# Antibody variants against the cold shock-like protein CspA

Target, the bacterial cold shock-like protein CspA: MNDQNADRCLGTVKWFNDGKGFGFITSDTGGEDLFAHFSAIQSNGFKSLAEGDRVSFNIVDGPKGKQASNIQKVN

Starting antibody Fv, numbered sequentially along each chain: VH: QVQLVQSGAEVKKPGASVKVSCKASGYTSGYYIFHWVRQAPGQGLEWMGRIIPKFGVTKYAPRLQDRVTMTRDTSTSTVYMELSSLRSEDTAVYYCARDSLLEEDENYWGQGTTVTVSS VL: DVVMTQSPLSLPVTLGQPASISCKSSQSLDQGDGIILLNWFQQRPGQSPRRLIYEISNRDSGVPDRFSGSGSGTDFTLKISRVEAEDVGVYYCMQQQRDPNTFGQGTRLEIK

Here is the predicted structure of the unmutated complex.
Amino acid sequence: MNDQNADRCLGTVKWFNDGKGFGFITSDTGGEDLFAHFSAIQSNGFKSLAEGDRVSFNIVDGPKGKQASNIQKVN
Amino acid sequence: QVQLVQSGAEVKKPGASVKVSCKASGYTSGYYIFHWVRQAPGQGLEWMGRIIPKFGVTKYAPRLQDRVTMTRDTSTSTVYMELSSLRSEDTAVYYCARDSLLEEDENYWGQGTTVTVSS
Amino acid sequence: DVVMTQSPLSLPVTLGQPASISCKSSQSLDQGDGIILLNWFQQRPGQSPRRLIYEISNRDSGVPDRFSGSGSGTDFTLKISRVEAEDVGVYYCMQQQRDPNTFGQGTRLEIK
Repeated sequence: MNDQNADRCLGTVKWFNDGKGFGFITSDTGGEDLFAHFSAIQSNGFKSLAEGDRVSFNIVDGPKGKQASNIQKVN
Repeated sequence: QVQLVQSGAEVKKPGASVKVSCKASGYTSGYYIFHWVRQAPGQGLEWMGRIIPKFGVTKYAPRLQDRVTMTRDTSTSTVYMELSSLRSEDTAVYYCARDSLLEEDENYWGQGTTVTVSS
Repeated sequence: DVVMTQSPLSLPVTLGQPASISCKSSQSLDQGDGIILLNWFQQRPGQSPRRLIYEISNRDSGVPDRFSGSGSGTDFTLKISRVEAEDVGVYYCMQQQRDPNTFGQGTRLEIK
């Protein structure tokens, strides 16, 4: 499987629930909102996002439909 | 099989503090959330806050945030809830409950700890 | 805080008949993505609470299929298709969509 950084998407965290470890991201290109699980967040510490965070990610298929993978905050 | 075993009943005077423990049998290195929920006699359930023991991250109900502290000891699989400046209205059964961040269909409750605040 | 309002607060039911419990939130819990963190709990007399339903309609393991949940937006319902004697207790809705998490005031189900 190729890691295709050219397929990275940008988006904005719609909401993220620290108490459940998941939330949703709205992609800049539109379409349905993407499920975001804490385990997909690239972070050394506590894996969490905040509403309004700008993020980059890949889109994959998951058990809850389309979801974001390899999620990184964009500075 | 997960069991949450809480410390025993406490009788306290107004102005004192109480610290309730909740020991999870079995696995402690996972991604779990412990909630504390209390129930005054004849009343409903009140969410007090949560702790994620792996990271020590807490969130408290605003009504209690000045008086509640939640901590953990990962080596003993134990979480704690401490409530200070006790009042008679803090008389309640205090429950711990555990959710999994990885398994949404997992929810376990402790047996409850009765705390009585009386003069 | 999101206020959760249950009705009725007391629900006498004849054995074998259906029961329905309403829960309304003071704010919409629906953000348009299809997941709403609304749960239902049962507390039998003298026991700790037990979760029955998570995310509106998903039954926890071991919960009988006579329990079902539904709803959207601000309006949520727990239904018991045929009440049995072991269903006696207090039922609470609870939202986890927003902090602080909040419970409804409870509905006491009893056999008349």

All structures and binding effects here are computed, and experiments would be needed to confirm them.

Design 1. Light Q97N shortens a CDR-L3 glutamine that only grazes target Trp15 and Asn17. The design is a poorer predicted binder than the starting antibody, which remains the incumbent. The variant cannot be placed reliably on the target, so its contacts offer no explanation.

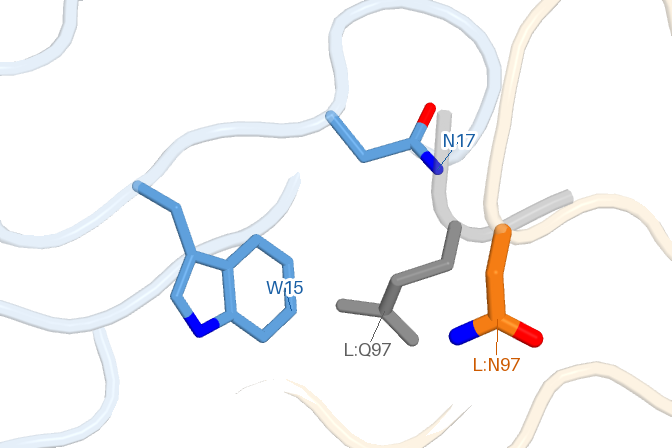
Light Q97N near target Trp15 and Asn17, with the old side chain in gray, the new one in orange and target residues in blue. Throughout, dashed lines are the polar contacts of just the one model drawn; the text goes by what most predictions agree on, which may be fewer bonds.

Design 2. Light I35D puts aspartate in place of a CDR-L1 isoleucine that rests against target Phe22, Phe24 and Phe35. This is expected to be a much weaker binder, and the edit is dropped. The model settles on no dependable binding position, but a charged group is probably a poor substitute for hydrocarbon against these aromatic rings.

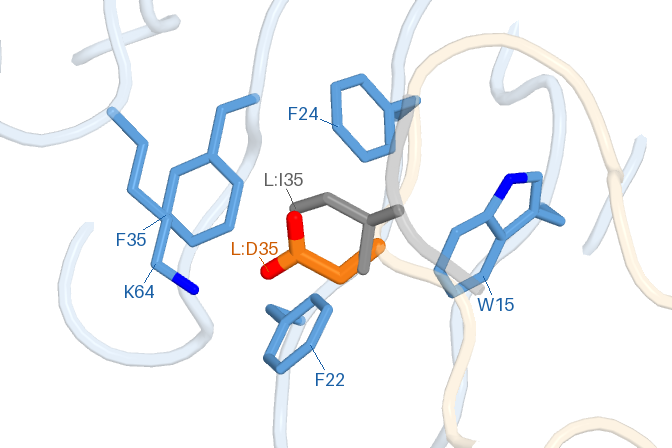
Light I35D, overlaid on the earlier design's pose, with target Trp15, Phe22, Phe24, Phe35 and Lys64.

Design 3. Heavy F55Y adds a hydroxyl to a CDR-H2 ring that lies against target Gly45 and Phe46. The result is a comparable predicted binder, so the incumbent stays. Tyrosine touches the same residues, which suggests that the hydroxyl neither adds much nor gets in the way.

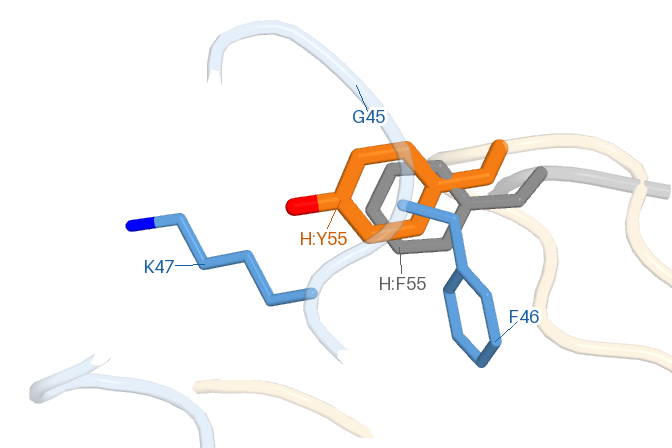
Heavy F55Y beside target Gly45, Phe46 and Lys47.

Design 4. Light Q31Y replaces a CDR-L1 glutamine that contacts target Trp15 and has a backbone hydrogen bond with target Lys14. Predicted binding is about the same, and the edit is not kept. Tyrosine preserves both interactions, so the site appears to have room for a ring. Elsewhere, heavy Leu101 loses its backbone hydrogen bond with target His37 and light Leu37 leaves target Phe22, at no evident net cost.

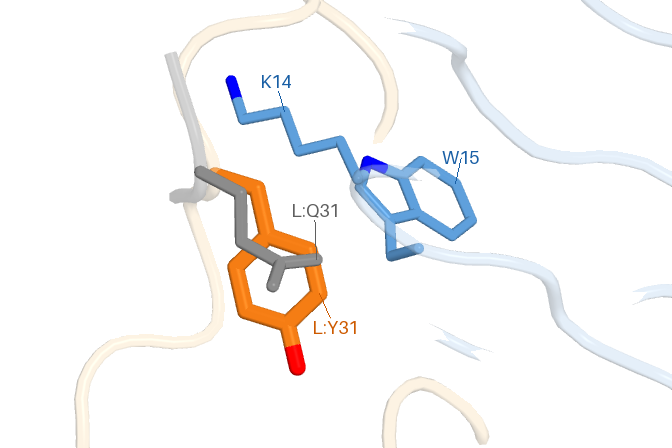
Light Q31Y with target Lys14 and Trp15.

Design 5. Heavy I33T is combined with heavy F55Y. Heavy Ile33, in CDR-H1, touches target Gly19, while heavy Phe55 meets target Gly45 and Phe46. The design is a better predicted binder and becomes the incumbent, carrying both edits forward. The threonine hydrogen-bonds to the Gly19 backbone, and the tyrosine keeps the old ring's contacts. Because F55Y alone makes little difference, the gain probably comes from threonine, whose hydroxyl suits the accessible backbone of a glycine.

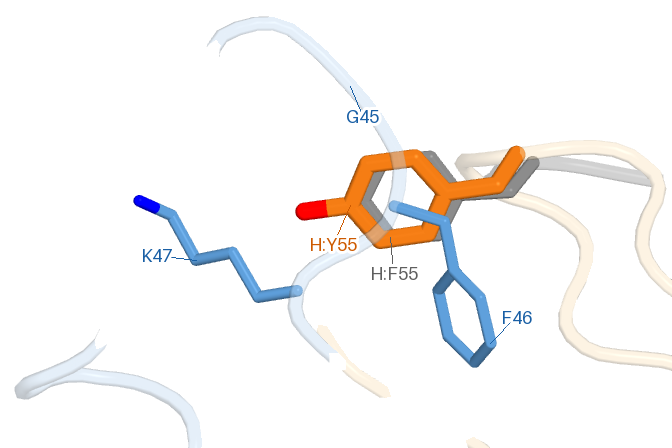
Heavy F55Y with target Gly45, Phe46 and Lys47.

Design 6. Heavy L101K is paired with light L37V. Heavy Leu101, in CDR-H3, lies against target Lys20 and Phe38 and has a backbone hydrogen bond with His37; light Leu37, in CDR-L1, touches target Asn17, Lys20 and Phe22. The pair gives a poorer predicted binder and is discarded. The new lysine contacts target Lys20, Gly21 and Phe38 and trades the His37 bond for one to the Asp18 backbone, while valine no longer reaches Asn17. Either positive charge near Lys20 or the reduced packing could be responsible.

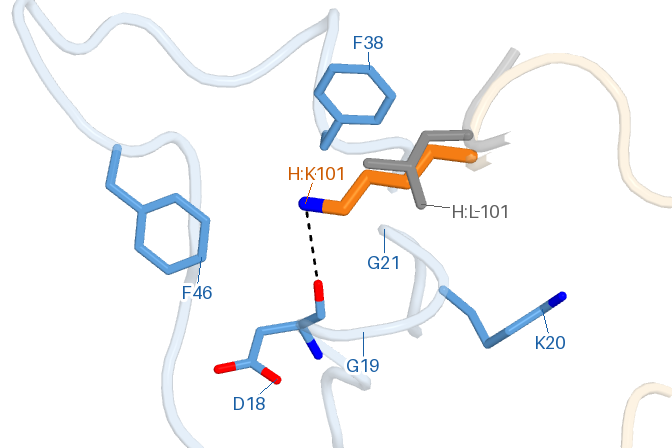
Heavy L101K among target Asp18, Gly19, Lys20, Gly21, Phe38 and Phe46.

Design 7. Heavy Y55I removes the ring against target Gly45 and Phe46, and light Q31S shortens the residue that meets target Lys14 and Trp15. A weaker binder is expected, and neither edit is retained. Isoleucine touches only Phe46, which heavy Val57 no longer contacts. Serine stays against Trp15 but loses the backbone hydrogen bond with Lys14. Smaller side chains may loosen both sites, though their effects cannot be separated.

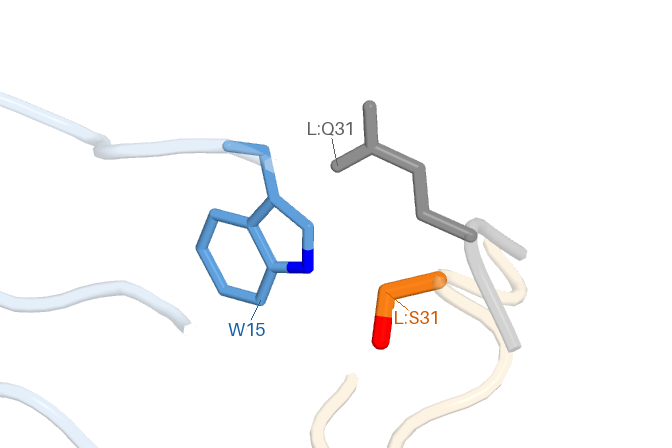
Light Q31S next to target Trp15.

Design 8. Heavy Y31D replaces the CDR-H1 tyrosine that leans on Phe38, in a target helix. The design is expected to bind about as well as the incumbent, which stays. Aspartate still touches Phe38, suggesting that this contact does not depend on an aromatic partner.

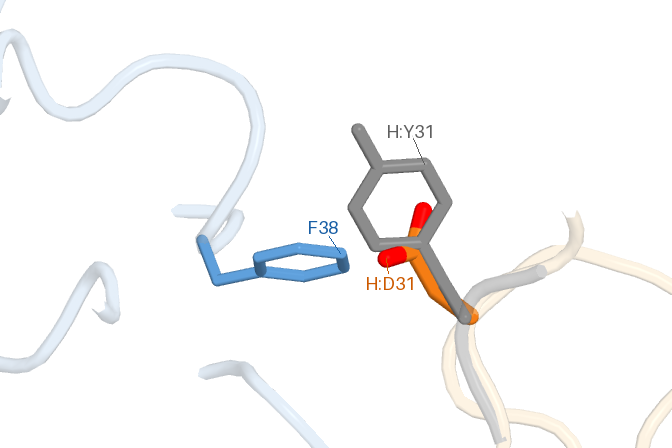
Heavy Y31D beside target Phe38.

Design 9. Light Q31D substitutes a shorter, acidic residue for the glutamine at target Lys14 and Trp15. This is a poorer predicted binder and is set aside. The backbone hydrogen bond and the Trp15 contact both persist, so the contacts do not explain the decline. Aspartate may cover the tryptophan less well than the longer glutamine or tyrosine.

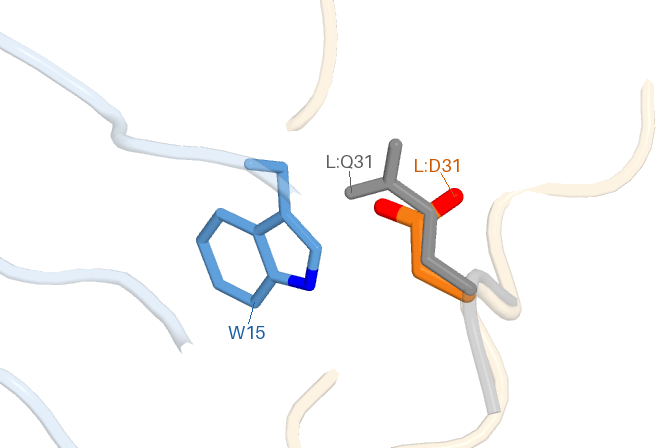
Light Q31D beside target Trp15.

Design 10. Heavy Y55K exchanges the tyrosine against target Gly45 and Phe46 for a flexible, positively charged side chain. It is a similar predicted binder, and tyrosine is retained. Lysine gives up Gly45 but still lies against Phe46, plausibly using its hydrocarbon stem. Neither the ring nor the Gly45 contact appears essential.

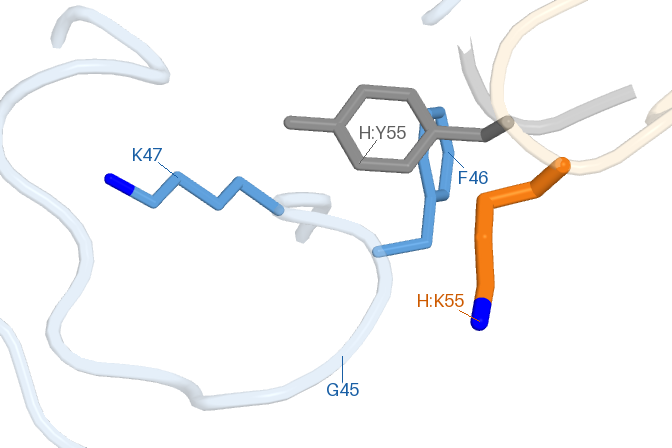
Heavy Y55K near target Gly45, Phe46 and Lys47.

Design 11. Light I35D is now made on design 5, where the isoleucine touches target Phe22 and Phe24. The variant is expected to be a weaker binder, so isoleucine stays. Aspartate sits against the same rings, while light Asp33 loses its packing against target Lys14. The likely cost is stripping water from a carboxylate beside a nonpolar surface that cannot compensate for it.

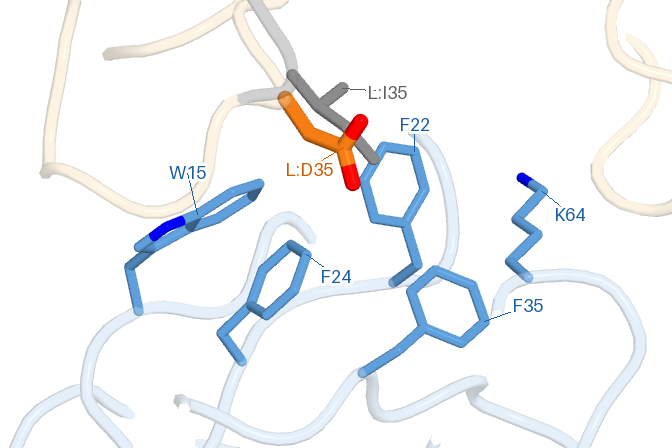
Light I35D with target Trp15, Phe22, Phe24, Phe35 and Lys64.

Design 12. Light Q96E changes a CDR-L3 glutamine that has a backbone hydrogen bond with target Asn17. A stronger binder is expected, and this design becomes the incumbent. Glutamate keeps that bond, lies against target Lys20 and forms a salt bridge with it. Nearby, heavy Leu101 gains target Gly21, and light Asp33 and Leu37 shift packing from target Lys14 and Lys20, respectively, to Trp15. The probable benefit is a complementary charge with almost no change in shape.

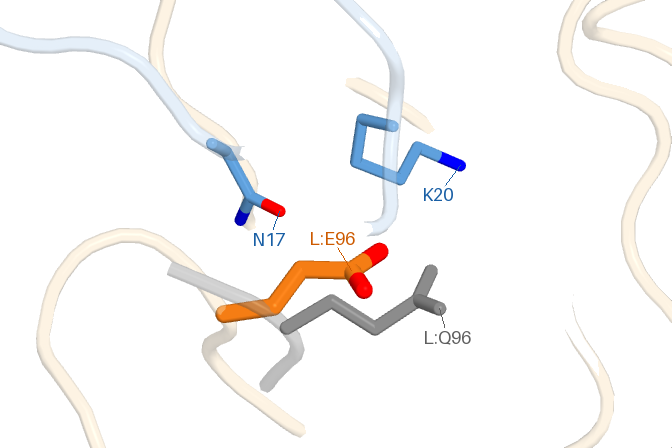
Light Q96E with target Asn17 and Lys20.

Design 13. Heavy L101D and heavy L102Y replace adjacent CDR-H3 leucines. The first touches target Lys20, Gly21 and Phe38, and the second touches Phe38. The design is a far poorer predicted binder, and both edits are dropped. Aspartate keeps only Phe38, while tyrosine moves to target Phe22, Phe35 and Lys64, hydrogen-bonding to the lysine. Heavy Glu104 and light Glu55 lose their salt bridges to Lys64, although heavy Tyr31 gains contacts with target Asp18, Gly21 and Phe46. The lost nonpolar packing and charge pairing probably outweigh the additions, but neither edit can be blamed alone.

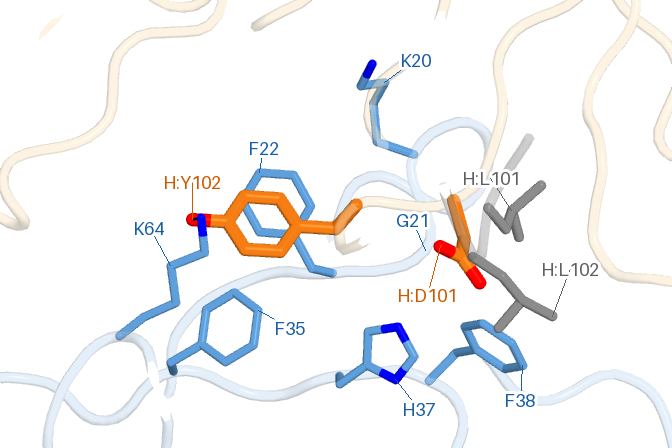
Heavy L101D and L102Y among target Lys20, Gly21, Phe22, Phe35, His37, Phe38 and Lys64.

Design 14. Heavy Y31H alters the tyrosine on target Phe38, and light D33Y replaces a CDR-L1 aspartate. That aspartate forms a salt bridge with target Lys14, hydrogen-bonds to Trp15, touches Trp15 and Phe24, and sits near the target's own Asp33. The combination is expected to be a weaker binder and is not adopted. Histidine keeps the Phe38 contact, and the new tyrosine meets Lys14, Trp15 and Phe24 without the polar bonds. Heavy Leu101 trades target Gly21 for a backbone bond with His37, and light Leu37 loses target Asn17. Losing the aspartate's bonds may cost more than relieving its charge repulsion gains, though the edits are not tested separately.

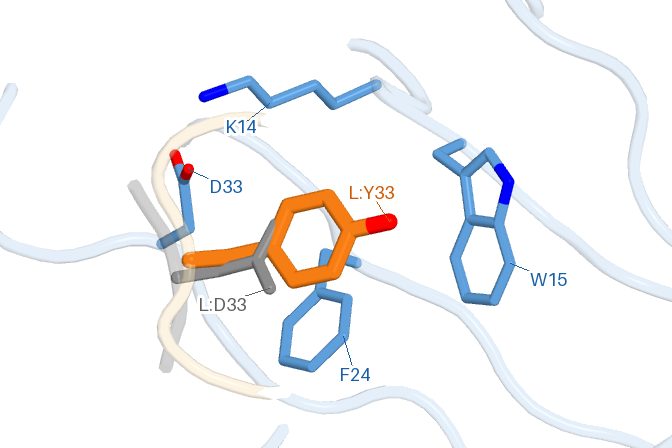
Light D33Y with target Lys14, Trp15, Phe24 and Asp33.

Design 15. Light E96N puts a shorter, neutral amide in place of the glutamate that engages target Asn17 and Lys20. The result is a poorer predicted binder, and glutamate remains. Asparagine holds the Asn17 backbone bond but has no contact with Lys20. Heavy Asp99 also loses its salt bridge to that lysine, and heavy Leu101 and light Leu37 leave target Gly21 and Trp15, respectively. Together with design 12, this points to the value of an acid that reaches Lys20.

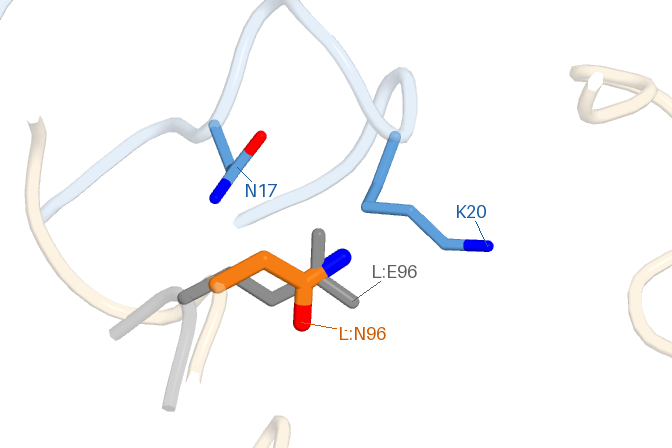
Light E96N near target Asn17 and Lys20.

Design 16. Heavy I52N replaces a CDR-H2 isoleucine against target Phe46 with a polar residue of similar size. The design is a better predicted binder and takes over as the incumbent. Asparagine also touches Phe46 and shows no new bond to the target, so the contacts leave the gain unexplained. An amide may simply suit the surroundings better, with target Asp18 and Gly19 nearby.

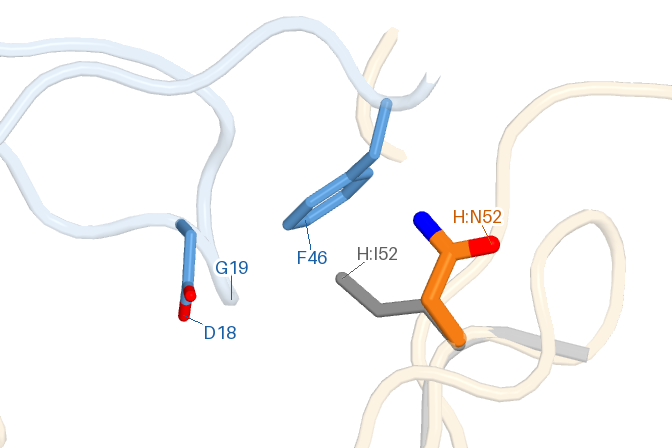
Heavy I52N with target Asp18, Gly19 and Phe46.

Design 17. Light I56M changes a CDR-L2 residue that has no persistent contact with the target. Predicted binding is essentially unchanged, and the incumbent stands. Methionine does not engage the target either, which probably accounts for the lack of effect.

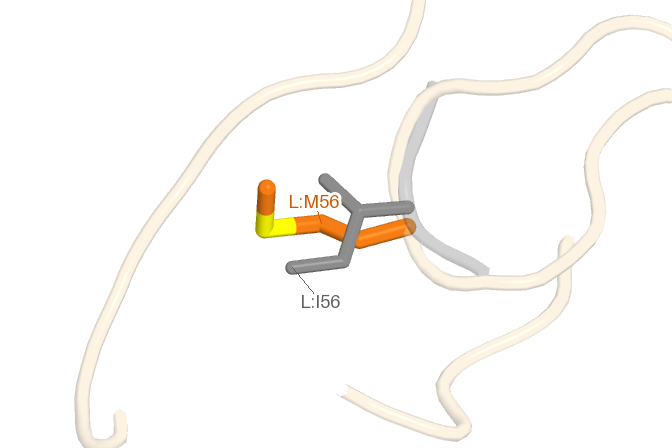
Light I56M, with no target residue close enough to be drawn.

Design 18. Light Q31E places a negative charge on the residue that meets target Lys14 and Trp15, without changing its length. It is a comparable predicted binder and is not carried forward. Glutamate keeps the backbone hydrogen bond and the Trp15 contact, with no salt bridge to Lys14. Since glutamate and tyrosine are tolerated and aspartate is less so, reach seems to matter more here than charge.

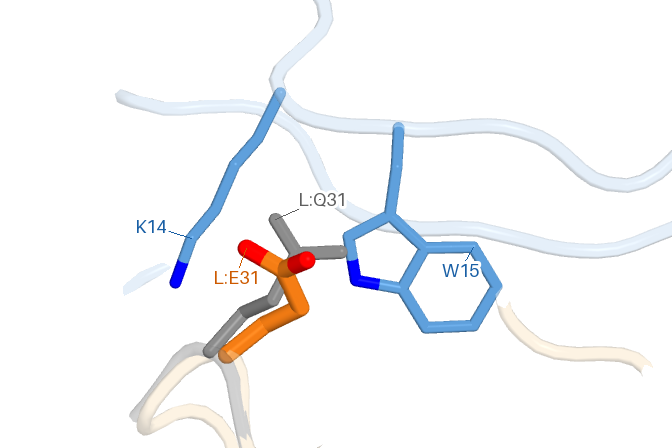
Light Q31E beside target Lys14 and Trp15.

The best overall is design 16: VH: QVQLVQSGAEVKKPGASVKVSCKASGYTSGYYTFHWVRQAPGQGLEWMGRINPKYGVTKYAPRLQDRVTMTRDTSTSTVYMELSSLRSEDTAVYYCARDSLLEEDENYWGQGTTVTVSS VL: DVVMTQSPLSLPVTLGQPASISCKSSQSLDQGDGIILLNWFQQRPGQSPRRLIYEISNRDSGVPDRFSGSGSGTDFTLKISRVEAEDVGVYYCMQEQRDPNTFGQGTRLEIK

It carries heavy I33T, I52N and F55Y together with light Q96E. It is expected to be a much stronger binder than the starting antibody, although confidence in its modelled interface is only moderate.

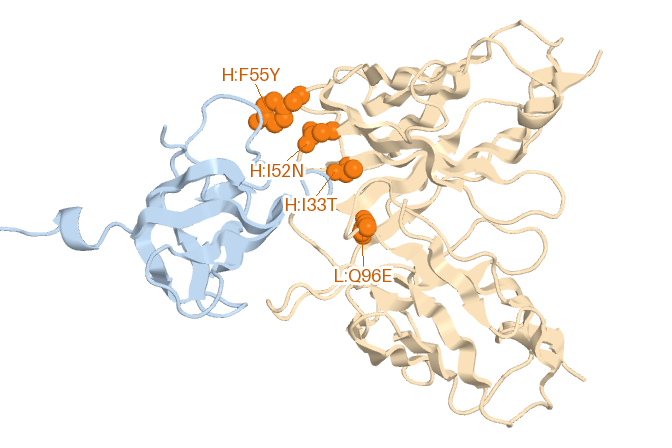
The whole final complex, with the target in pale blue, the binder in pale orange and side chains that differ from the start as orange spheres.

The predictions favor a binder that covers the aromatic surface of CspA with nonpolar side chains. Light Ile35 lies on target Phe22, Phe24 and Phe35, light Leu37 on target Trp15 and Phe22, and heavy Leu101 and Leu102 on target Phe38. Around this surface, acids meet the target's lysines: light Glu96 and heavy Asp99 at Lys20, light Asp33 at Lys14, and heavy Glu104 and light Glu55 at Lys64. Among these acids, only light Glu96 is tested by single edits.

A small hydrogen-bonding residue, threonine, is favored at heavy 33 facing the target Gly19 backbone, and asparagine is preferred to isoleucine at heavy 52. There is more latitude at heavy 55, which accepts phenylalanine, tyrosine or lysine, and at heavy 31, which accepts tyrosine or aspartate. Light 31 appears to need a side chain at least as long as glutamine against target Trp15.

The predictions disfavor aspartate at light 35 or light 31, a neutral amide at light 96, and asparagine at light 97. On the less direct evidence of paired edits, they also argue against a charge at heavy 101, a bulky ring at heavy 102 or light 33, and a shorter side chain at light 37.